User: The target is a DsrE/DsrF-like family protein from Treponema: MHYKVLFRIEKFNLIDKLKHKITNYKRYCEELGDTAEIEVVFAGDVVKYFESLENDFTDSGLDIALCHNALTGQNMPDINYKNIRTVRAGIGEIISRKAEGFIEYTIE

The starting binder is an antibody Fv: VH: QVQLVQSGAEVKKPGASVKVSCKASGYTFTSKDMHWVRQAPGQGLEWMGYIELDDGDTKYNEKFRGKATMTSDTSASTAYMELSSLRSDDTAVYYCARDGESDEVDGYWGQGTTVTVSS VL: DIVMTQSPSTLSASVGDRVTITCKASQDILSYLAWYQQKPGKAPKLLISDATTLQSGVPSRFSGSGSGTEFTLTISSLQPDDFATYFCQQNYTEPLTFGQGTKLEIK

Predicted starting complex, target first:
């Protein structure tokens, strides 16, 4: 099977849980012979993680979407760098991807 | 109404093990992680770790790695914490506590289980 | 590990007093701080989450403030039920850590 999965994260303190869930999901897919297209939407104070672009998500093979309003709330500029892109609204990105067949998983 | 009910007090000798249970009710058991927190007599609170009840994954405070083992039985809506190779300094009250939103310990705690280790 | 340091360790006060308890974090924890009340023989009770958010059923005389590294819990008019030990706790990063506690005693 091929899956399209969107992870949603809002809080900075959930970064390690996010990494853990992605790693476990990739391992689960590999064990079953499945493949997955993975996007992560960052919407909240969690975007502060991208104050340094030398981080575990840069060049990770994941599609990284940062909410513009979240970046503004953290006094950060829009970021469009390698696999990292800024989207106007997190909710709009999520709805569009669900219409494309993405399954949303919220990290909380 | 959300409720966490723990197993009763235990008295153990050094070298033994103990398994504390925490039975949850009033919510979907697998929807929230479960934390374990200890409090030695007259001391503050120490976070021991949590278990993700949807997939069984665990995260331990390194202080308790190898000492504590957290497990669950989804069919019984029960989380467990086992302490091995007990020593007198393992004497404490052990609490289970439900995860809130964003990795915070919720307002829902078990009543505590007193484990006493004495020769 | 993030060290949470509370002050004072013990506070003596009278009914009706305004009391303030301070919690300092060893690094910036944004607003990822909770306050708990604990009475002898009881589990801790969550009073405030996210530094300022009062929990349901907690009297409005309790309030929290601060961000970054310094946080305060304030009780505006102390009641007999408020004599207890208070803990702060950070949930910014693992391991989650608690302050050493502040015992609030009747003067």
């Amino acid at each position: 099977m091929h899956y399209k999965v969107l992870f949603r994260i809002e809080k900075f303190n959930l970064i390690d849980k996010l990494k853990h869930k992605i790693t476990n999901y990739k391992r689960y897919c590999e064990e079953l012979g499945d493949t997955a297209e993975i996007e992560v939407v960052f919407a909240g104070d969690v975007v502060k993680y991208f104050e340094s672009l030398e981080n575990d998500f840069t060049d990770s093979g994941l599609d990284i979407a940062l909410c513009h309003n979240a970046l503004t709330g953290q006094n950060m500029p829009d970021i469009n760098y390698k696999n990292i892109r800024t989207v106007r609204a997190g909710i709009g990105e999520i709805i569009s991807r669900k219409a494309e067949g993405f399954i949303e998983y919220t990290i909380e | 109404q959300v409720q966490l009910v723990q197993s009763g007090a235990e008295v153990k000798k050094p070298g033994a093990s103990v398994k504390v249970s925490c039975k949850a009710s009033g919510y979907t058991f697998t929807s929230k992680d479960m934390h374990w927190v200890r409090q030695a007599p007259g001391q503050g609170l120490e976070w021991m770790g949590y278990i993700e009840l949807d997939d069984g994954d665990t995260k331990y405070n390194e202080k308790f790695r190898g000492k504590a083992t957290m497990t669950s039985d989804t069919s019984a809506s029960t989380a467990y914490m086992e302490l091995s190779s007990l020593r007198s300094d393992d004497t404490a009250v052990y609490y289970c506590a439900r995860d809130g939103e964003s990795d915070e310990v919720d307002g829902y705690w078990g009543q505590g289980t007193t484990v006493t280790v004495s020769s | 590990d993030i060290v949470m340091t509370q002050s004072p360790s013990t506070l003596s006060a009278s009914v009706g007093d305004r009391v303030t308890i301070t919690c300092k974090a060893s690094q910036d924890i944004l607003s990822y701080l909770a306050w708990y009340q604990q009475k002898p023989g009881k589990a801790p009770k969550l009073l405030i989450s996210d530094a300022t958010t009062l929990q349901s059923g907690v009297p409005s005389r309790f309030s929290g403030s601060g961000s970054g590294t310094e946080f305060t819990l304030t009780i505006s008019s102390l009641q007999p039920d408020d004599f207890a030990t208070y803990f702060c706790q950070q949930n910014y990063t693992e391991p989650l850590t608690f302050g050493q506690g502040t015992k609030l005693e009747i003067k």

Where do they meet?

Expert: At a lysine-rich site. The heavy chain (H:) sets acidic side chains against the target's helical Lys17, His20, Lys21 and Asn24. The light chain (L:) covers the target loop of Lys11, Phe12 and Asn13 and reaches Asp45 and Lys48. Target residues carry no prefix, and numbering is sequential along each chain. All structures and binding effects here are computed predictions, not laboratory measurements.

User: What does H:Y50P + H:S102G do?

Expert: H:Tyr50 only grazes Lys17, while H:Ser102 in CDR-H3 rests against Lys11, hydrogen-bonds to it and makes a backbone hydrogen bond with Asn13. The variant ranks about level with the parent sequence, which is replaced only when a variant ranks higher. Proline finds no steady partner, glycine just brushes the target, and H:Asp103 loses its packing against Leu14. The serine's contacts appear dispensable.

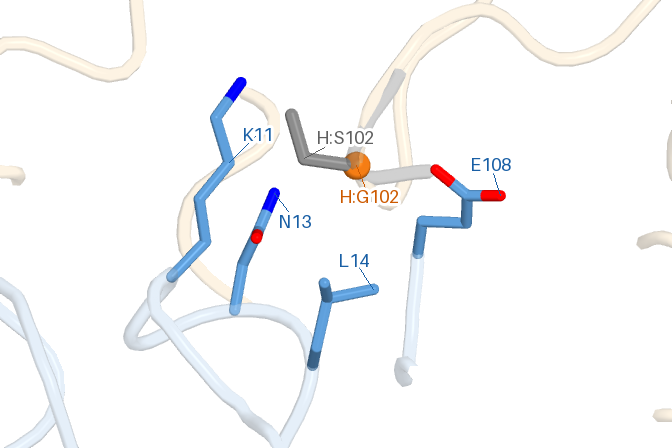
H:S102G beside Lys11, Asn13, Leu14 and Glu108, with the old side chain gray, the new one orange and target residues blue. These views use one predicted model apiece and draw its polar contacts as dashes; only those that persist from model to model count as bonds in the text.

User: And H:D54A + H:D103W?

Expert: H:Asp54 in CDR-H2 forms a salt bridge with Lys21 and a hydrogen bond with Tyr105. H:Asp103 pairs with Lys17 and lies against Leu14. This variant ranks lower and cannot be placed reliably on the target. Removing two acids that face lysines is a plausible cause, though their effects cannot be separated.

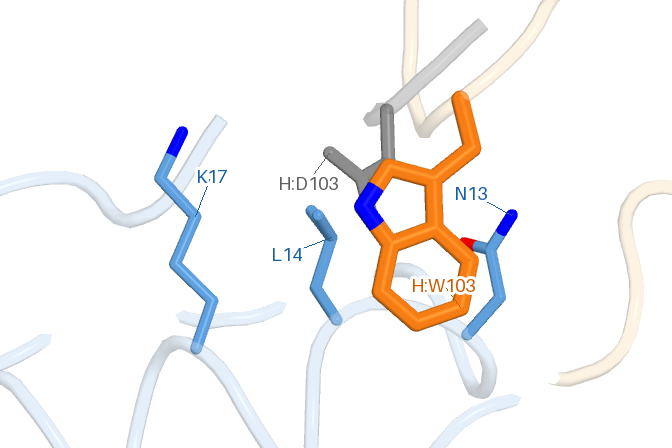
H:D103W with target residues Asn13, Leu14 and Lys17.

User: What about H:E101F + L:Y32F?

Expert: H:Glu101 has no lasting target contact. L:Tyr32 in CDR-L1 nestles among Lys11, Phe12, Asn13 and Asp45, hydrogen-bonding to Asp45 and the Phe12 backbone. The modelled interaction gets much weaker, and the pose becomes uncertain. Phenylalanine lacks the hydroxyl for those bonds, but the new bulk in CDR-H3 could also be responsible.

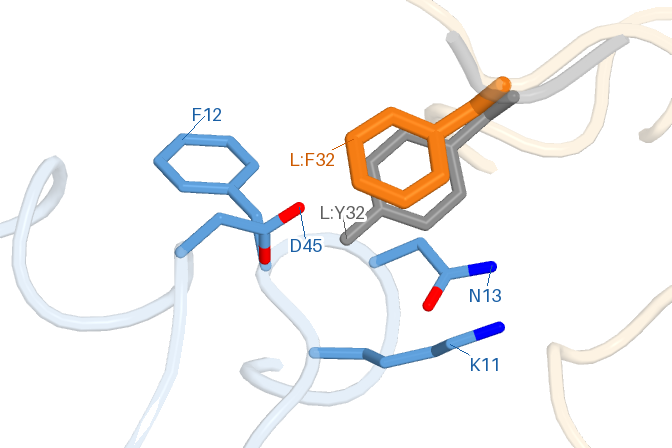
L:Y32F laid onto the parent's pose, near Lys11, Phe12, Asn13 and Asp45.

User: How does H:S102W fare?

Expert: It replaces the serine touching Lys11 and Asn13, and comes out far behind in the prediction. No dependable pose emerges. Since glycine is tolerated here, crowding by the large ring is a likelier cause than lost hydrogen bonding.

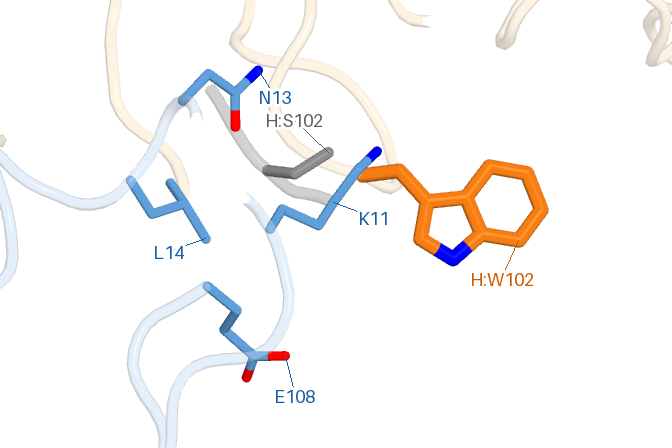
H:S102W with Lys11, Asn13, Leu14 and Glu108.

User: And H:S102V?

Expert: Exchanging that same serine for valine leaves the ranking essentially unchanged. Valine still leans on Lys11 but makes neither hydrogen bond, suggesting that a modest side chain fits without being polar.

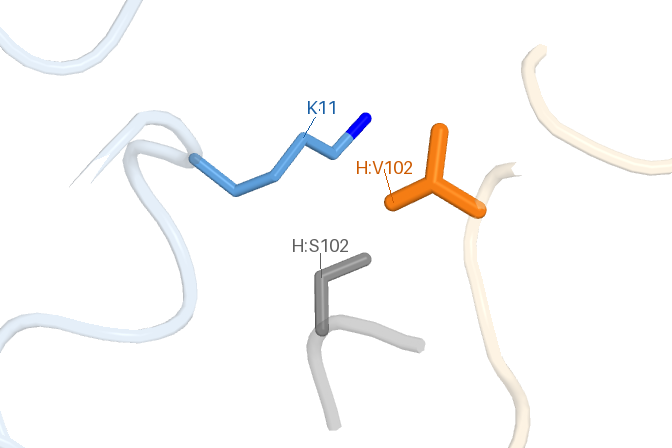
H:S102V beside Lys11, with the old binder laid onto the new pose.

User: What happens with H:Y50F?

Expert: This CDR-H2 tyrosine makes only glancing contact with Lys17, and the variant is predicted to bind about as well as the parent sequence. Phenylalanine holds no steady contact, so the hydroxyl seems to contribute little.

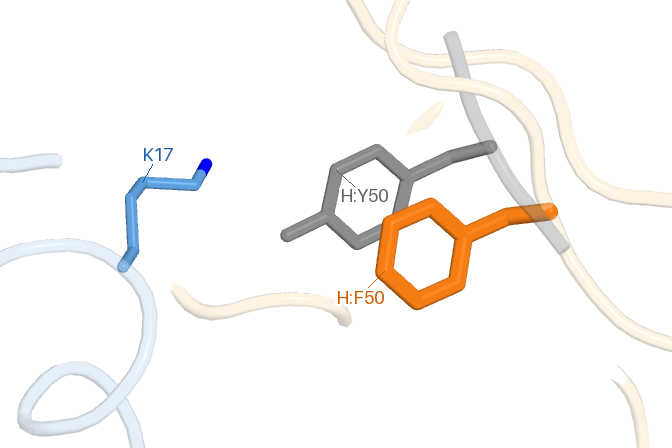
H:Y50F near the target's Lys17.

User: What about H:S102F?

Expert: The serine beside Lys11 and Asn13 gives way to another aromatic residue. The variant ranks far lower, with its placement unresolved. Taken with glycine, valine and tryptophan, this points to a size limit.

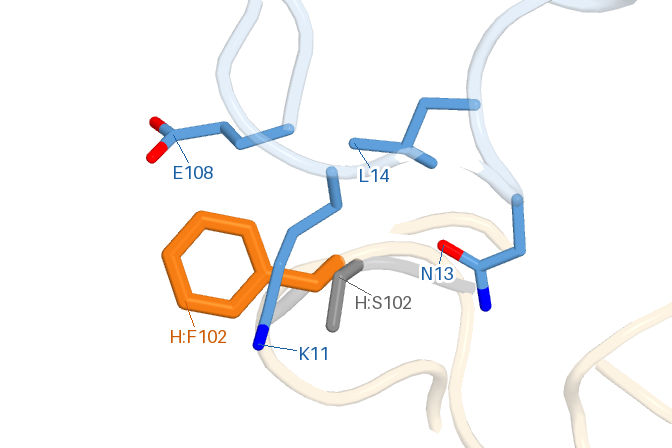
H:S102F with Lys11, Asn13, Leu14 and Glu108.

User: And H:D33E?

Expert: H:Asp33 in CDR-H1 forms a salt bridge with Lys17. Lengthening it makes no real difference to the ranking. Glutamate keeps the bridge, so either acid apparently serves. Elsewhere, L:Glu94 now sits near the similarly charged Asp16.

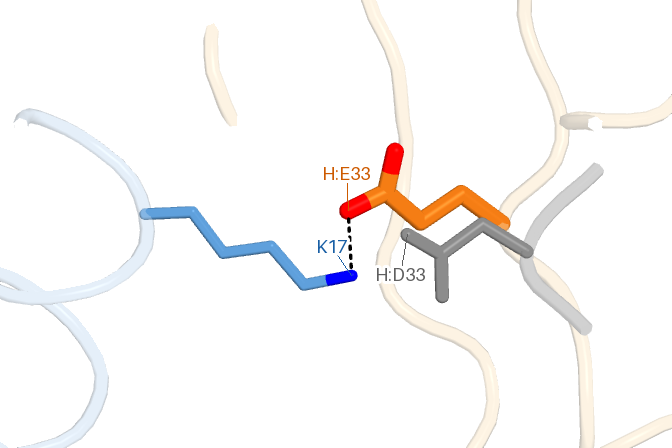
H:D33E beside the target's Lys17.

User: What does H:D54E + H:E104R do?

Expert: H:Asp54 engages Lys21 and Tyr105, whereas H:Glu104 in CDR-H3 has no steady partner. The variant ranks higher and becomes the parent sequence. H:Glu54 keeps both interactions, and H:Arg104 hydrogen-bonds to the Asn13 backbone. Meanwhile H:Ser102 loses its Lys11 packing and its bond to Asn13, and L:Glu94 comes close to Asp16. Arginine's reach may explain the gain, but neither substitution is tested alone.

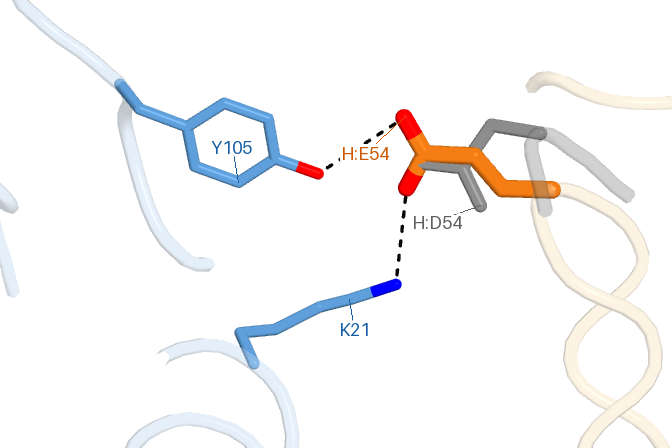
H:D54E with Lys21 and Tyr105.

User: How does L:Y92M compare?

Expert: L:Tyr92 in CDR-L3 lies against Phe12. The prediction is roughly a tie, so tyrosine stays. Methionine covers Phe12 too, probably supplying a similar hydrophobic surface, while H:Glu54 loses its hydrogen bond to Tyr105.

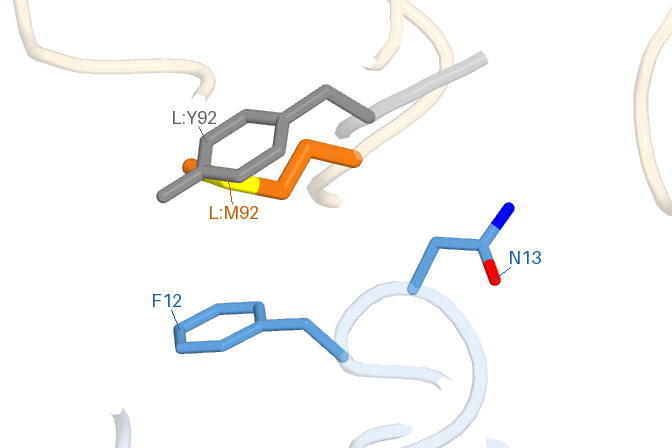
L:Y92M beside Phe12 and Asn13.

User: And L:L30H?

Expert: In the parent sequence, L:Leu30 in CDR-L1 touches Phe12 and Lys48. The variant is predicted to bind worse, and its contacts cannot be read with confidence. A polar ring may suit Phe12 and the lysine's hydrocarbon stem less well than leucine does.

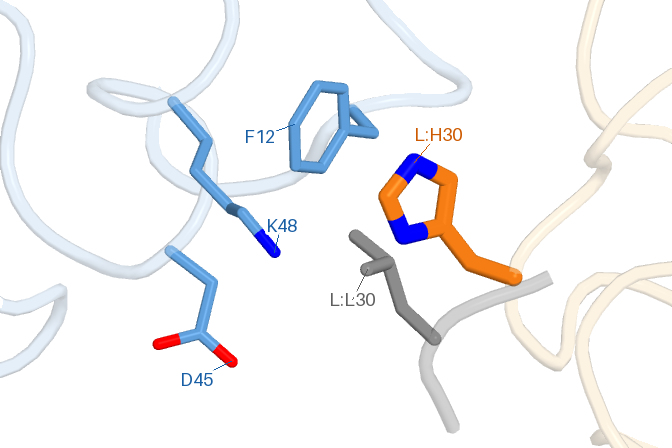
L:L30H with Phe12, Asp45 and Lys48.

User: What about H:D33Y + H:E54V?

Expert: H:Asp33 pairs with Lys17, and H:Glu54 pairs with Lys21 while hydrogen-bonding to Tyr105. The modelled interaction gets much weaker, without a trustworthy pose. Neither replacement can form a salt bridge, so lost charge pairing is a likely reason, though either substitution could dominate.

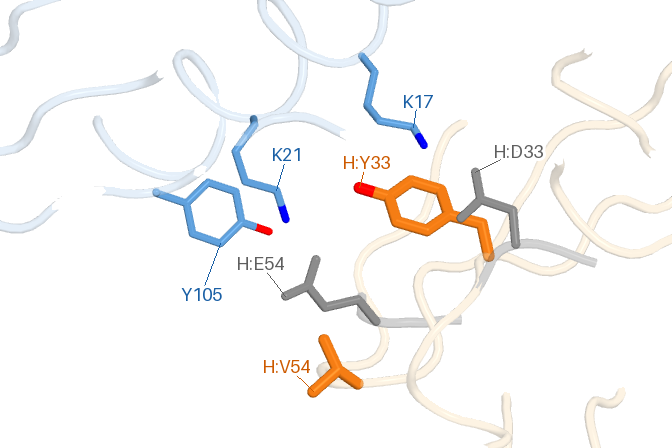
H:D33Y + H:E54V with Lys17, Lys21 and Tyr105.

User: How does L:Y32D fare?

Expert: L:Tyr32 fits against the Lys11 to Asn13 loop and bonds to Asp45 and the Phe12 backbone. Aspartate here ranks far lower, and the complex has no reliable arrangement. It removes the ring and presumably puts negative charge near Asp45, both of which could hurt.

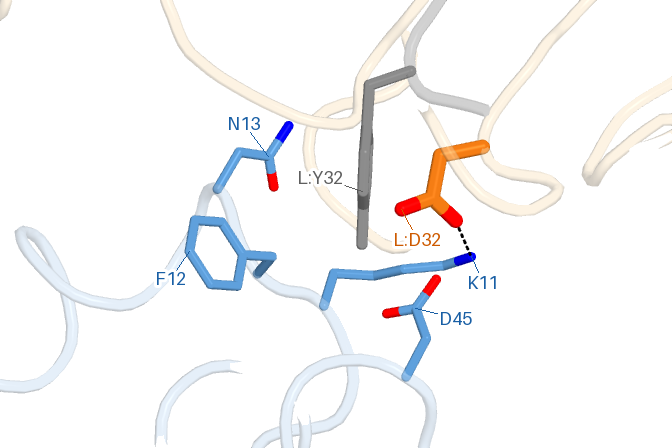
L:Y32D with Lys11, Phe12, Asn13 and Asp45.

User: And L:E94S?

Expert: L:Glu94 in CDR-L3 sits near the helical Asp16, acid facing acid. This variant comes out far ahead in the prediction and becomes the parent sequence. Serine only skims Asp16, which now forms a salt bridge with H:Lys59. H:Glu52 gains packing and a hydrogen bond with His20, while H:Arg104 loses its bond to the Asn13 backbone. Relieving the repulsion probably lets CDR-H2 settle against the helix.

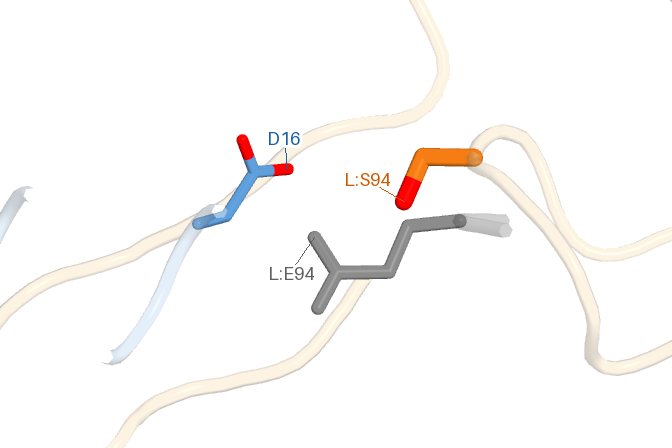
L:E94S beside the target's Asp16.

User: What does L:Y92M do in this parent sequence?

Expert: The tyrosine again rests on Phe12. This time the variant is predicted to bind better, and methionine is carried forward. It touches Lys48 as well as Phe12. Its flexible chain may exploit a shift in fit after L:E94S, which would explain why the same substitution fares differently in the two backgrounds.

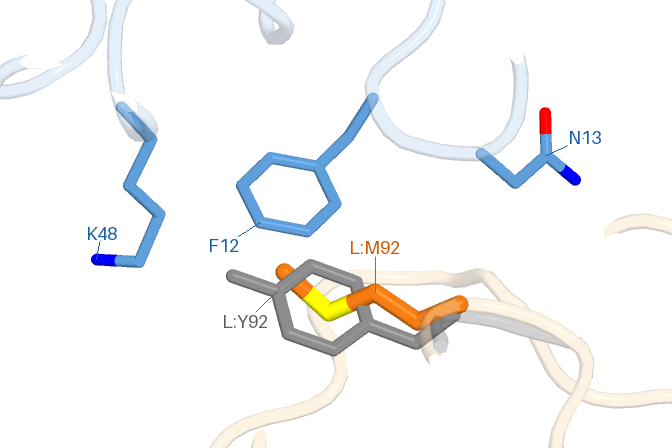
L:Y92M with Phe12, Asn13 and Lys48.

User: What about H:E52D?

Expert: H:Glu52 in CDR-H2 lies along Lys17 and His20 and hydrogen-bonds to the histidine. The shorter acid ranks far lower. It trades those contacts for a salt bridge with Lys21, and H:Asp103 loses its packing against Leu14. Reaching His20 seems to matter more than adding another partner for Lys21.

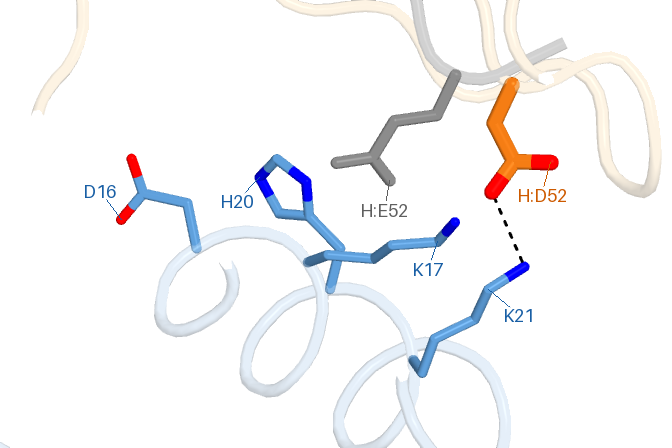
H:E52D with Asp16, Lys17, His20 and Lys21.

User: And L:Y32D in the current parent sequence?

Expert: L:Tyr32 still holds its packing and its hydrogen bonds to Asp45 and the Phe12 backbone. The variant is again predicted to bind much worse, with no clear pose. The contacts gained elsewhere apparently cannot make up for this tyrosine.

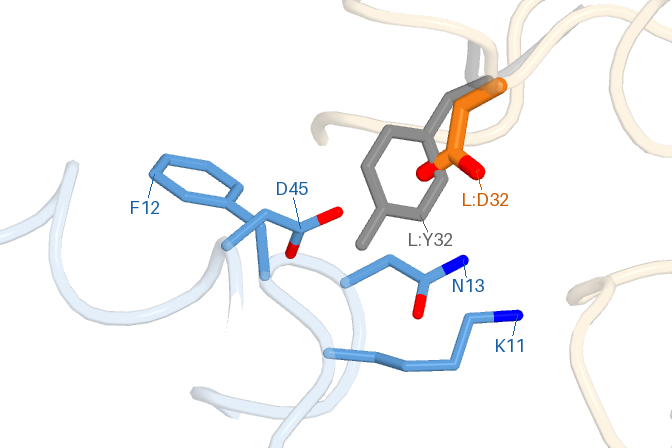
L:Y32D laid onto the parent's pose, near Lys11, Phe12, Asn13 and Asp45.

User: Which design ranks highest overall?

Expert: The one carrying H:D54E + H:E104R + L:Y92M + L:E94S. It ranks far above the start and has a confidently predicted interface. Its sequence is: VH: QVQLVQSGAEVKKPGASVKVSCKASGYTFTSKDMHWVRQAPGQGLEWMGYIELEDGDTKYNEKFRGKATMTSDTSASTAYMELSSLRSDDTAVYYCARDGESDRVDGYWGQGTTVTVSS VL: DIVMTQSPSTLSASVGDRVTITCKASQDILSYLAWYQQKPGKAPKLLISDATTLQSGVPSRFSGSGSGTEFTLTISSLQPDDFATYFCQQNMTSPLTFGQGTKLEIK

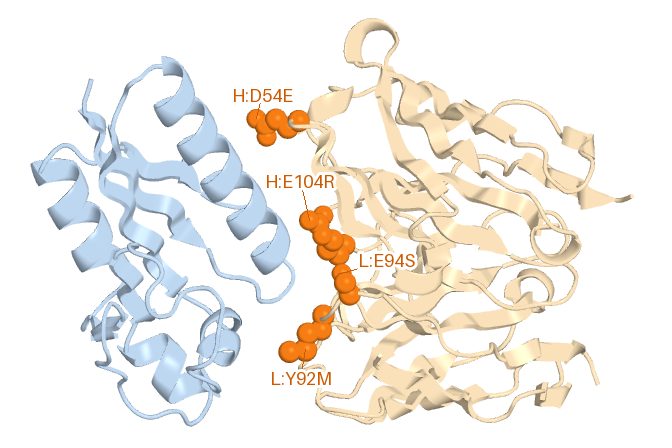
The final complex, with the target pale blue, the binder pale orange and side chains that differ from the start as orange spheres.

User: What does this target want from a binder?

Expert: The predictions favor acids facing its lysines: H:Asp33, or glutamate there, at Lys17, H:Glu54 and H:Asp55 at Lys21, L:Asp50 at Lys11 and L:Asp28 at Lys48. The last three are supported only by modelled contacts, as is H:Asp57 against His20 and Asn24. Length also counts, with H:Glu52 reaching His20 where aspartate does not. Around Asp16 the charge preference reverses, favoring positive H:Lys59 and neutral L:Ser94.

At the target loop, the predictions favor L:Tyr32, with its ring and hydroxyl, flanked by hydrophobic L:Leu30 and L:Met92, which together cover Phe12, Asp45 and Lys48. L:Asn91, H:Asp103 and H:Arg104 contact Asn13, although the arginine also lies near the like charge of Lys17.

They argue against an acid beside Asp16, an aromatic ring in place of H:Ser102, histidine for L:Leu30, aspartate for L:Tyr32 or H:Glu52, and removing the acids at Lys17 and Lys21 together.